An arginine stands beside a tryptophan on a loop of our target, an F5/8 type C domain-containing protein from Salegentibacter. The sequence shown may be a single domain of it.

Target: MNKNDDAEKIIDADENSVWTKQGKLPQEVIVDLGKTYNLKGFTYLPQQSRWLQGVIADYEFMLSENGKQWQKVSEGEFSNIKNNPIEQLIEFKTTKARYFKFVGKRSADDTEVFGIAEIGVITE

Starting design, a helical minibinder of 89 residues: GRIERVLEEIREIMAEYEPQLLALVEEVGDPAFADFAKRNFYRRRGNYLRDAAEAETEAELDEYSPAPVRYRVEDMMRRFRALARRRMQ

Predicted starting complex, target first:
Amino acid sequence: MNKNDDAEKIIDADENSVWTKQGKLPQEVIVDLGKTYNLKGFTYLPQQSRWLQGVIADYEFMLSENGKQWQKVSEGEFSNIKNNPIEQLIEFKTTKARYFKFVGKRSADDTEVFGIAEIGVITE
Amino acid sequence: GRIERVLEEIREIMAEYEPQLLALVEEVGDPAFADFAKRNFYRRRGNYLRDAAEAETEAELDEYSPAPVRYRVEDMMRRFRALARRRMQ
């Protein structure tokens, strides 16, 4: 996948092709990158199954240096992601952080599933 | 049967757009963009073929007839072009 700081992804794609969480949205995933990086974006690859359950359409992305105090660096809607569940690439103002939080506020088909095939950050 | 015909039509549509993808990748001249666009284009192709091959009803297979597939591929190409514009600035 992206080879820059691969530790910054929820990388379980090789063992599990999809990470899902059932339950009422919004839901979130928090990742500890292990050290502080200068982050300038994130990538989200939605679930690739035929039914596309848990493909997130409305999101928030937050960063933290300590895992306790969070700064929202991006929010919005992934345009037409239901019809084109390609990898989303979202850039934001470079921000120092060790942790990120990806919040799934709504799935594209309005189901109560939060699905991620890949998620990661872009450094520098 | 119908499934085989649909699979062949998907392949033909994707082959129609592939030169446009490769031309865009060459124009942008950025390896990161090239990797991103190709990765997504071929992943979508594989998923269309898989989903059509595994369709259990005619209604499911209809979603992979030429018009719906063309709509999705054209939208994807528009997204690649939008990203390309930002990269060339």

All structures and effects on binding here are computed, judged from a model's assessment of the interface rather than measured. Each trial makes swaps in the template, the best design so far. Residues belong to the binder unless marked as the target's.

## Trial 1

Problem: What does Ala52Val/Arg79Gln, in helices 2 and 4, do?

Solution: It is superior by the score and becomes the template. Gln79 keeps arginine's hydrogen bond to the target Ser79 backbone and its contact with target Ile86, but drops the bond to the serine side chain. Position 52 makes no steady contact either way. Glu63 gains a salt bridge to target Arg50, which may contribute.

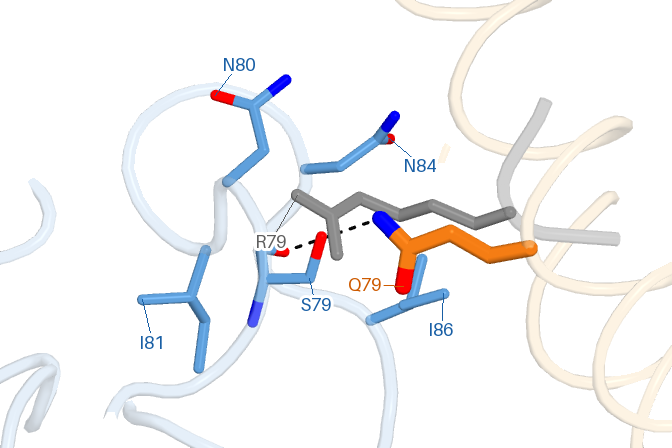
Arg79Gln, with the old side chain gray, the new one orange, and target residues including Ser79 and Ile86 blue. Only one of the repeated predictions is pictured each time, with dashes for its possible hydrogen bonds; the discussion ignores those that don't recur across predictions.

## Trial 2

Problem: How does Phe36Tyr/Asn40Leu/Arg86Ile fare?

Solution: It is far inferior by the score, and the binder cannot be placed reliably. In the template, Phe36 lies against target Glu87 and Leu89, Asn40 bonds to that glutamate's backbone, and Arg86 has no steady partner. Leucine's side chain cannot make that bond, but the cause stays uncertain.

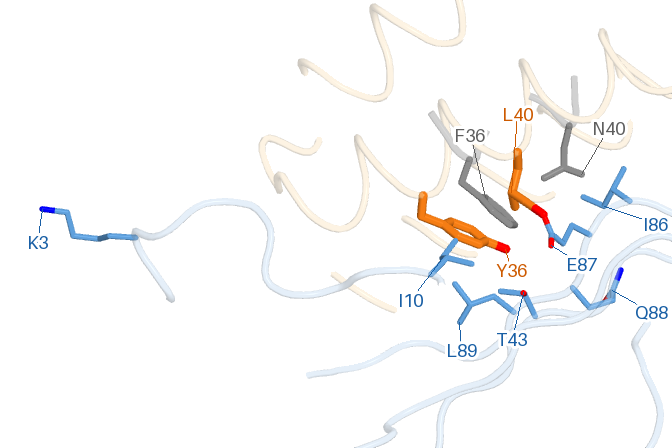
Phe36Tyr/Asn40Leu near target Ile86, Glu87 and Leu89.

## Trial 3

Problem: What follows from Ala32Leu/Tyr48Phe/Asp51Phe, all in helix 2?

Solution: The design is predicted to bind more tightly, and all three swaps carry forward. Leu32 reaches target Glu8 and Ile10, which alanine does not. Phe51 extends aspartate's contact with target Arg50 to target Ser49 and adds a backbone hydrogen bond to the arginine. Phe48 has no steady contact. Extra buried surface plausibly helps, though no swap is isolated.

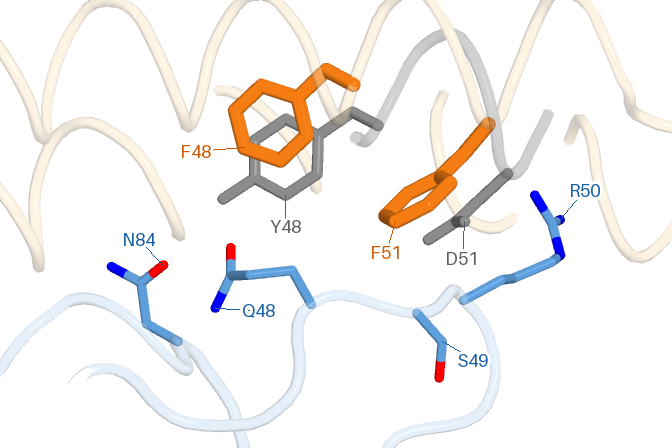
Asp51Phe/Tyr48Phe with target Ser49, Arg50 and Asn84.

## Trial 4

Problem: Where does Asn40Asp/Glu60Leu/Tyr71His leave the design?

Solution: It is inferior by the score. Asp40 keeps the bond to the target Glu87 backbone but sets two negative charges together. Leu60 loses glutamate's backbone bond to target Arg50, and His71 loses tyrosine's contacts with target Asn80 and Asn83. Any of these could matter.

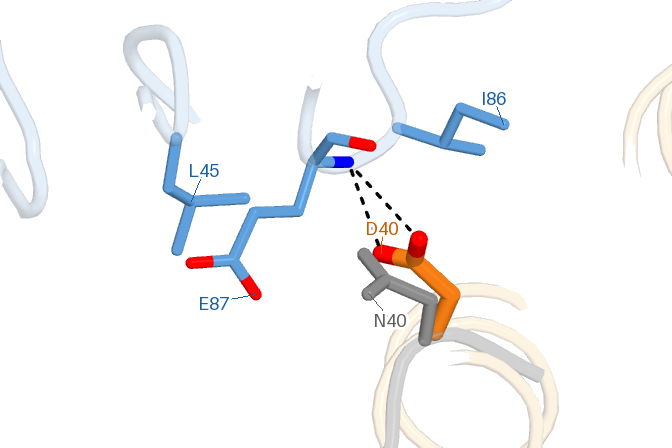
Asn40Asp beside target Ile86 and Glu87.

## Trial 5

Problem: What should we expect of Phe51His/Arg87Lys?

Solution: Weaker binding is predicted. His51 bonds to the backbone of target Gln48 and Arg50 but gives up packing against target Ser49. In helix 4, Arg87 pairs with target Glu8 and Glu91, whereas lysine keeps only the latter. Arginine's broader charged group may span those acids better.

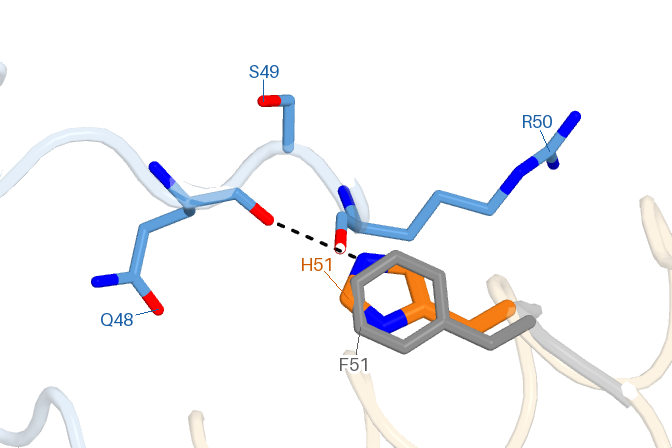
Phe51His with target Gln48, Ser49 and Arg50.

## Trial 6

Problem: What happens with Asp30Asn/Leu32Lys, where a loop enters helix 2?

Solution: The score finds it far inferior. Asn30 removes a like charge near target Glu8, and Lys32 forms a salt bridge with that glutamate, both seemingly favorable. However, leucine's contact with target Ile10 goes, as do Asn40's side-chain bond and packing with target Glu87. These losses may outweigh the charge pairing.

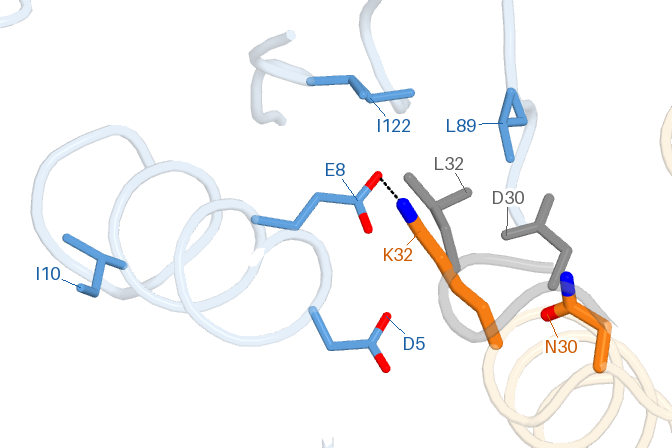
Asp30Asn/Leu32Lys near target Glu8 and Ile10.

## Trial 7

Problem: How does the interface take Phe51Val/Arg72Glu/Asp75Glu?

Solution: The variant is predicted to bind much more weakly. The smaller Val51 keeps target Arg50 but loses target Ser49. In helix 4, positions 72 and 75 both lose their hydrogen bonds to target Asn84, although Glu75 still bonds to target Asn80. The hold on two target loops seems to loosen at once.

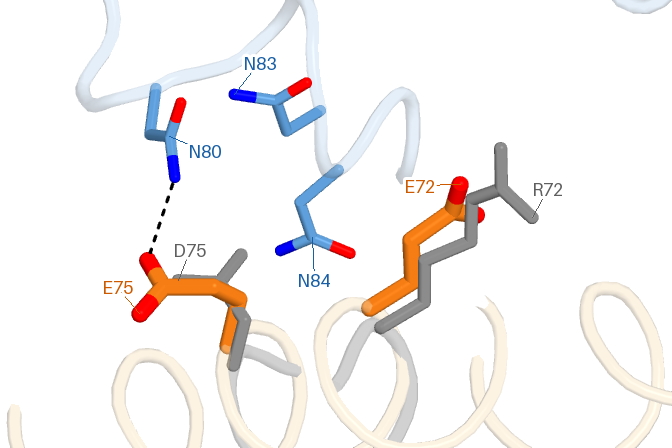
Arg72Glu/Asp75Glu facing target Asn80, Asn83 and Asn84.

## Trial 8

Problem: What comes of Phe51Leu/Met76Lys/Phe80Pro?

Solution: By the score, it is far inferior. Leu51 retains target Arg50 but not target Ser49. Lys76 meets target Ile86 as methionine does, now bringing a charge to a nonpolar side chain. Phe80 only grazes that isoleucine, so proline removes little contact, but lacking a backbone NH it may distort helix 4.

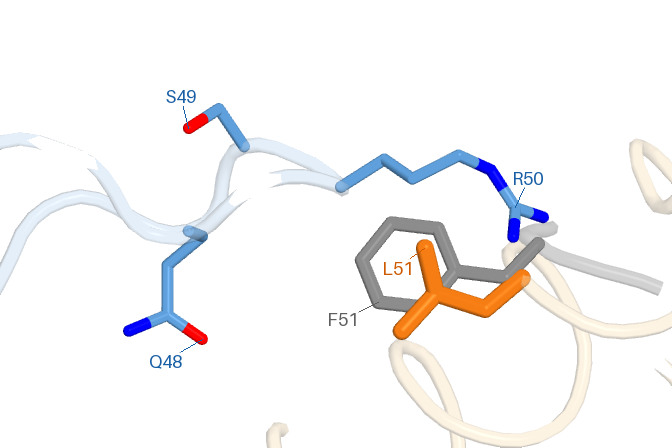
Phe51Leu beside target Ser49 and Arg50.

## Trial 9

Problem: How does Asn40Tyr/Asp75Lys/Leu83His compare with the template?

Solution: It is far inferior by the score, with no trustworthy arrangement of the complex. In the template, Asn40 bonds to target Glu87, Asp75 bonds to target Asn80 and Asn84, and Leu83 rests on target Leu89. Added bulk, reversed charge and added polarity, respectively, could each disturb these contacts.

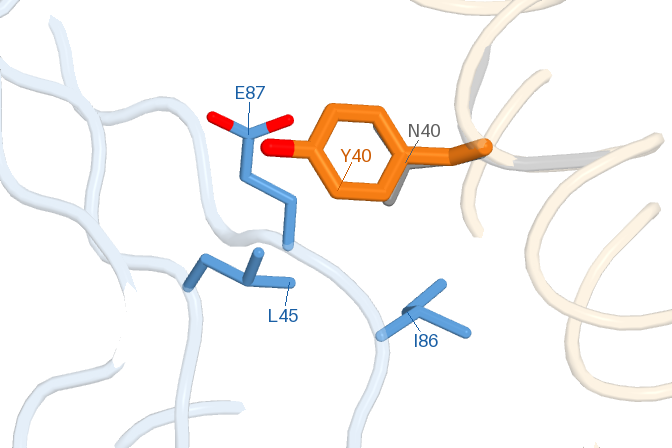
Asn40Tyr, laid onto the template's pose, near target Leu45, Ile86 and Glu87.

## Trial 10

Problem: What is the effect of Leu32Ala/Phe36Glu?

Solution: Predicted binding is much weaker. Ala32 no longer reaches target Glu8 or Ile10. Phe36 covers target Glu87, Gln88 and Leu89, while Glu36 touches only the leucine. Arg43 also loses its salt bridge to target Glu87, suggesting that an acid suits this neighborhood poorly.

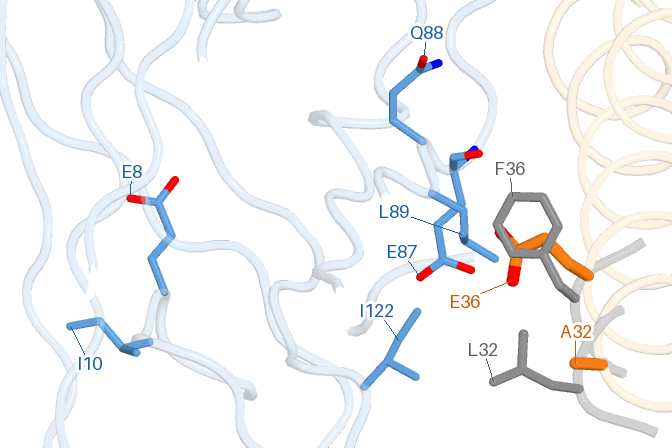
Leu32Ala/Phe36Glu with target Ile10, Glu87 and Leu89.

## Trial 11

Problem: Which way does Phe51Asp/Tyr71His/Asp75Asn move the prediction?

Solution: The design is expected to bind more weakly. Asp51 still touches target Arg50, without the backbone bond or the contact with target Ser49. His71 again lacks tyrosine's contacts, and Asn75 merely brushes target Asn80 and Asn84, where aspartate forms hydrogen bonds. The cost may be shared.

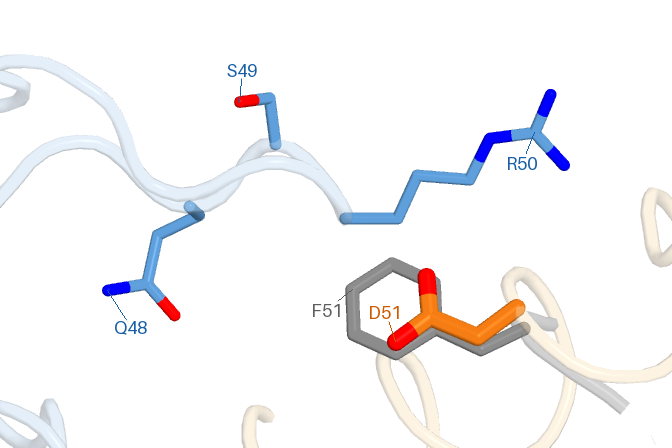
Phe51Asp near target Gln48, Ser49 and Arg50.

## Trial 12

Problem: What about Val52Asp/Arg87Val?

Solution: This pair is inferior by the score. Asp52 gives up only a glancing contact with target Arg50. Short, uncharged Val87 loses the salt bridges to target Glu8 and Glu91, which seems the likelier cause.

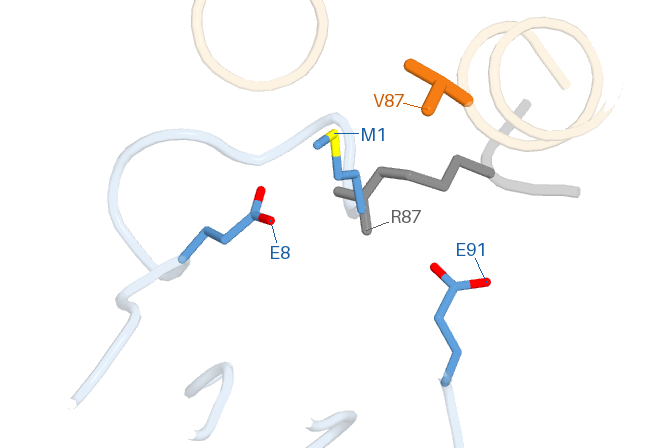
Arg87Val with target Glu8 and Glu91.

## Trial 13

Problem: What results from Arg44Gln/Glu63Gln, in helices 2 and 3?

Solution: Tighter binding is predicted, and this becomes the template. Gln44 keeps target Ile86 while shedding arginine's contacts with target Asn84 and Pro85. Gln63 trades a salt bridge with target Arg50 for packing and hydrogen bonds to its side chain and backbone. An amide both donates and accepts hydrogen bonds, which may suit this loop.

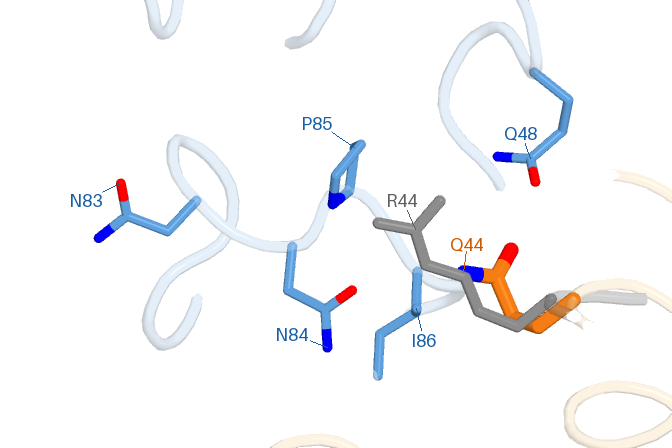
Arg44Gln beside target Asn84, Pro85 and Ile86.

## Trial 14

Problem: How do the shorter side chains of Arg43Asn/Glu60Asp perform?

Solution: They are inferior by the score. Arg43 lies along target Leu45 and Gln48 and pairs with target Glu87; Asn43 does none of this. Asp60 only skims target Arg50 and Trp51, losing glutamate's backbone bond to the arginine, and Gln63's bonds there vanish too. Reach may matter at either position.

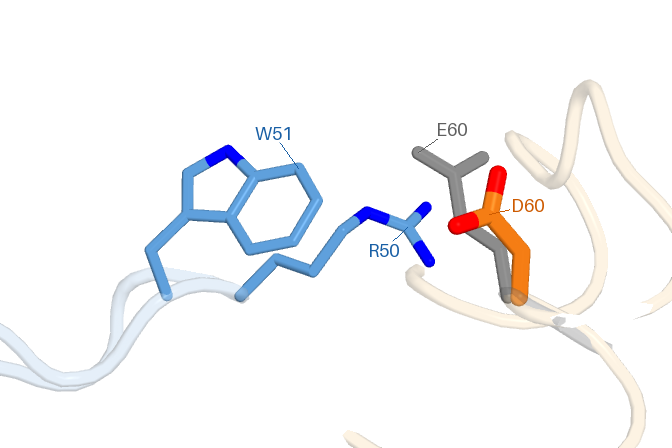
Glu60Asp near target Arg50 and Trp51.

## Trial 15

Problem: What does Leu32Phe/Arg39Trp/Arg72Lys bring?

Solution: The design is predicted to bind far more weakly. Phe32 keeps target Glu8 and Ile10, exchanging target Ile122 for Leu89, and Lys72 keeps the backbone bond to target Asn84. Trp39 cannot form arginine's salt bridge to target Glu87, and Arg43's bridge also goes. Depriving that acid of its partners is a plausible cause.

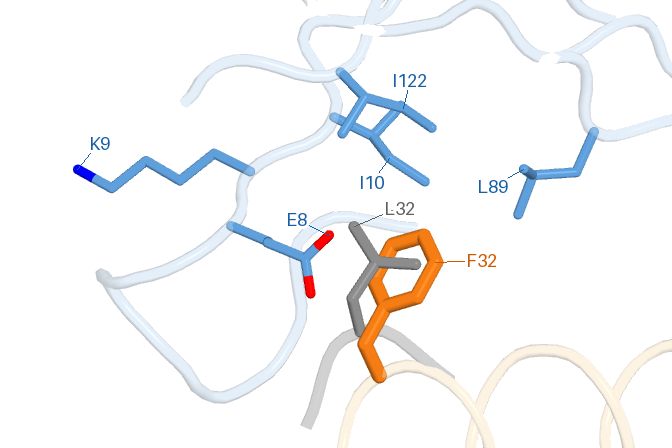
Leu32Phe among target Glu8, Ile10, Leu89 and Ile122.

## Trial 16

Problem: Where does Arg39Tyr/Arg87Gln land?

Solution: The score rates it inferior. Tyr39 loses the salt bridge to target Glu87. Gln87 replaces bridges to target Glu8 and Glu91 with a hydrogen bond to the latter, and Leu32 slips off target Glu8 and Ile10. Neutral side chains appear a poorer match for these acids.

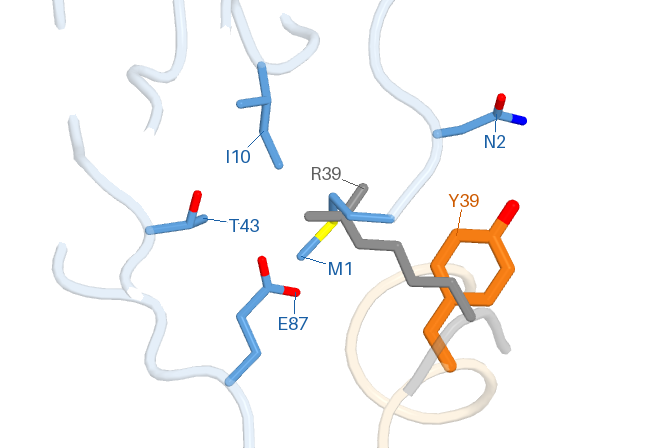
Arg39Tyr with target Met1 and Glu87.

## Trial 17

Problem: How does Arg78Ser/Arg87Asn, in helix 4, turn out?

Solution: Much weaker binding is predicted. Ser78 loses only faint contacts with target Ser79 and Asn80. Asn87 loses the bridges to target Glu8 and Glu91, while Leu32 leaves target Ile10 and Ile122. The contacts do not clearly explain why the drop exceeds that with Val87.

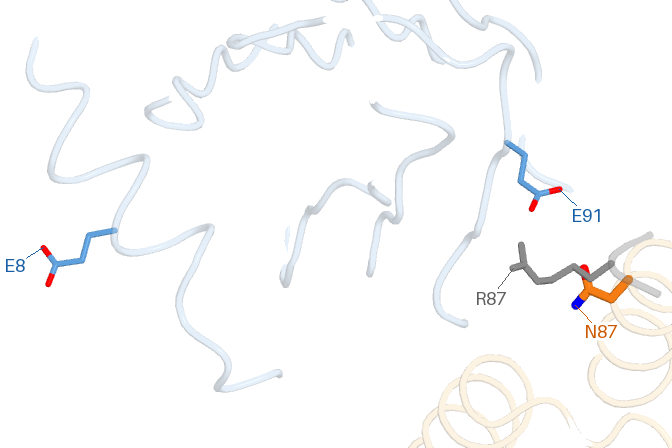
Arg87Asn near target Glu8 and Glu91.

## Trial 18

Problem: What would you predict for Leu32Glu/Asn40Thr/Phe51Gln?

Solution: It is about level by the score, and the template stays. Glu32 trades leucine's packing for a salt bridge to target Lys40. Thr40 touches target Ile86 instead of bonding to target Glu87, and Gln51 retains little of phenylalanine's contact. New bridges from Arg43 to target Glu15 and from Glu60 to target Arg50 may compensate.

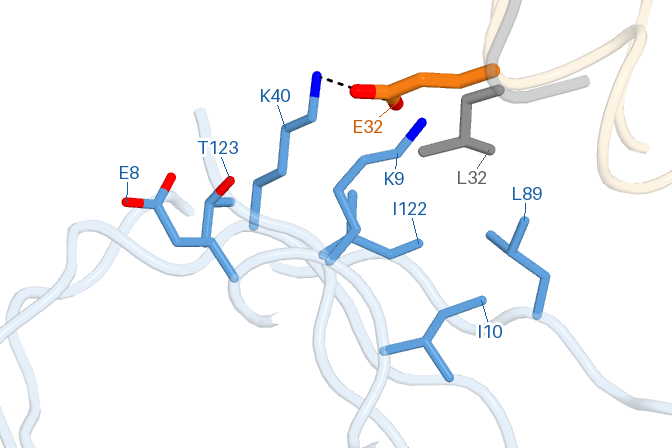
Leu32Glu with target Glu8, Ile10, Lys40 and Ile122.

## The resulting design

The best design comes from trial 13 and carries Ala32Leu/Arg44Gln/Tyr48Phe/Asp51Phe/Ala52Val/Glu63Gln/Arg79Gln. It is far superior to the start by the score, and its interface is predicted with confidence.

Sequence: GRIERVLEEIREIMAEYEPQLLALVEEVGDPLFADFAKRNFYRQRGNFLRFVAEAETEAELDQYSPAPVRYRVEDMMRQFRALARRRMQ

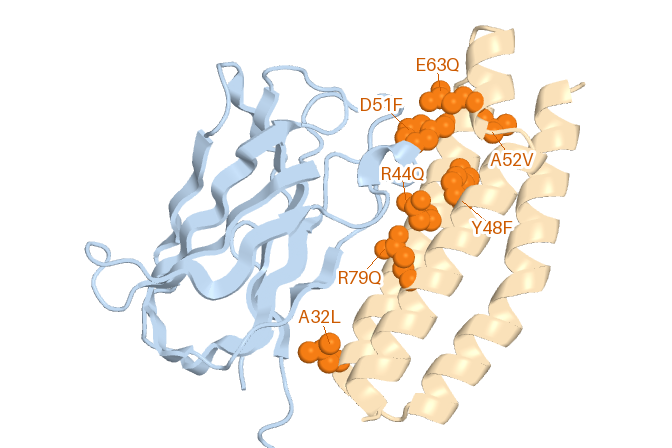
The whole complex, with the target pale blue, the binder pale orange, and side chains that differ from the start as orange spheres.

## What the target wants

Since every trial combines swaps, preferences at single positions are inferences. The predictions favor arginines at binder positions 39 and 43, facing target Glu87, and at 87, facing target Glu8 and Glu91. Every trial replacing one of them is inferior. Nearby, they favor nonpolar packing by Phe36 and Leu83 on target Leu89, and by Leu32 on target Ile10.

Around target Arg50, the favored combination is Phe51, Glu60 and Gln63, supplying both packing and hydrogen bonds. Elsewhere, the predictions favor polar groups of suitable length: Tyr71 and Asp75 at the loop bearing target Asn80 and Asn84, and Asn40 at target Glu87. Leu32, Asn40 and Phe51 are not indispensable, since one joint polar replacement scores about the same.

The predictions argue against acids at 36 or 40, bulky side chains at 40, lysine at 32, 75 or 76, and proline within helix 4. They favor judging any new salt bridge against the packing and hydrogen bonds it displaces.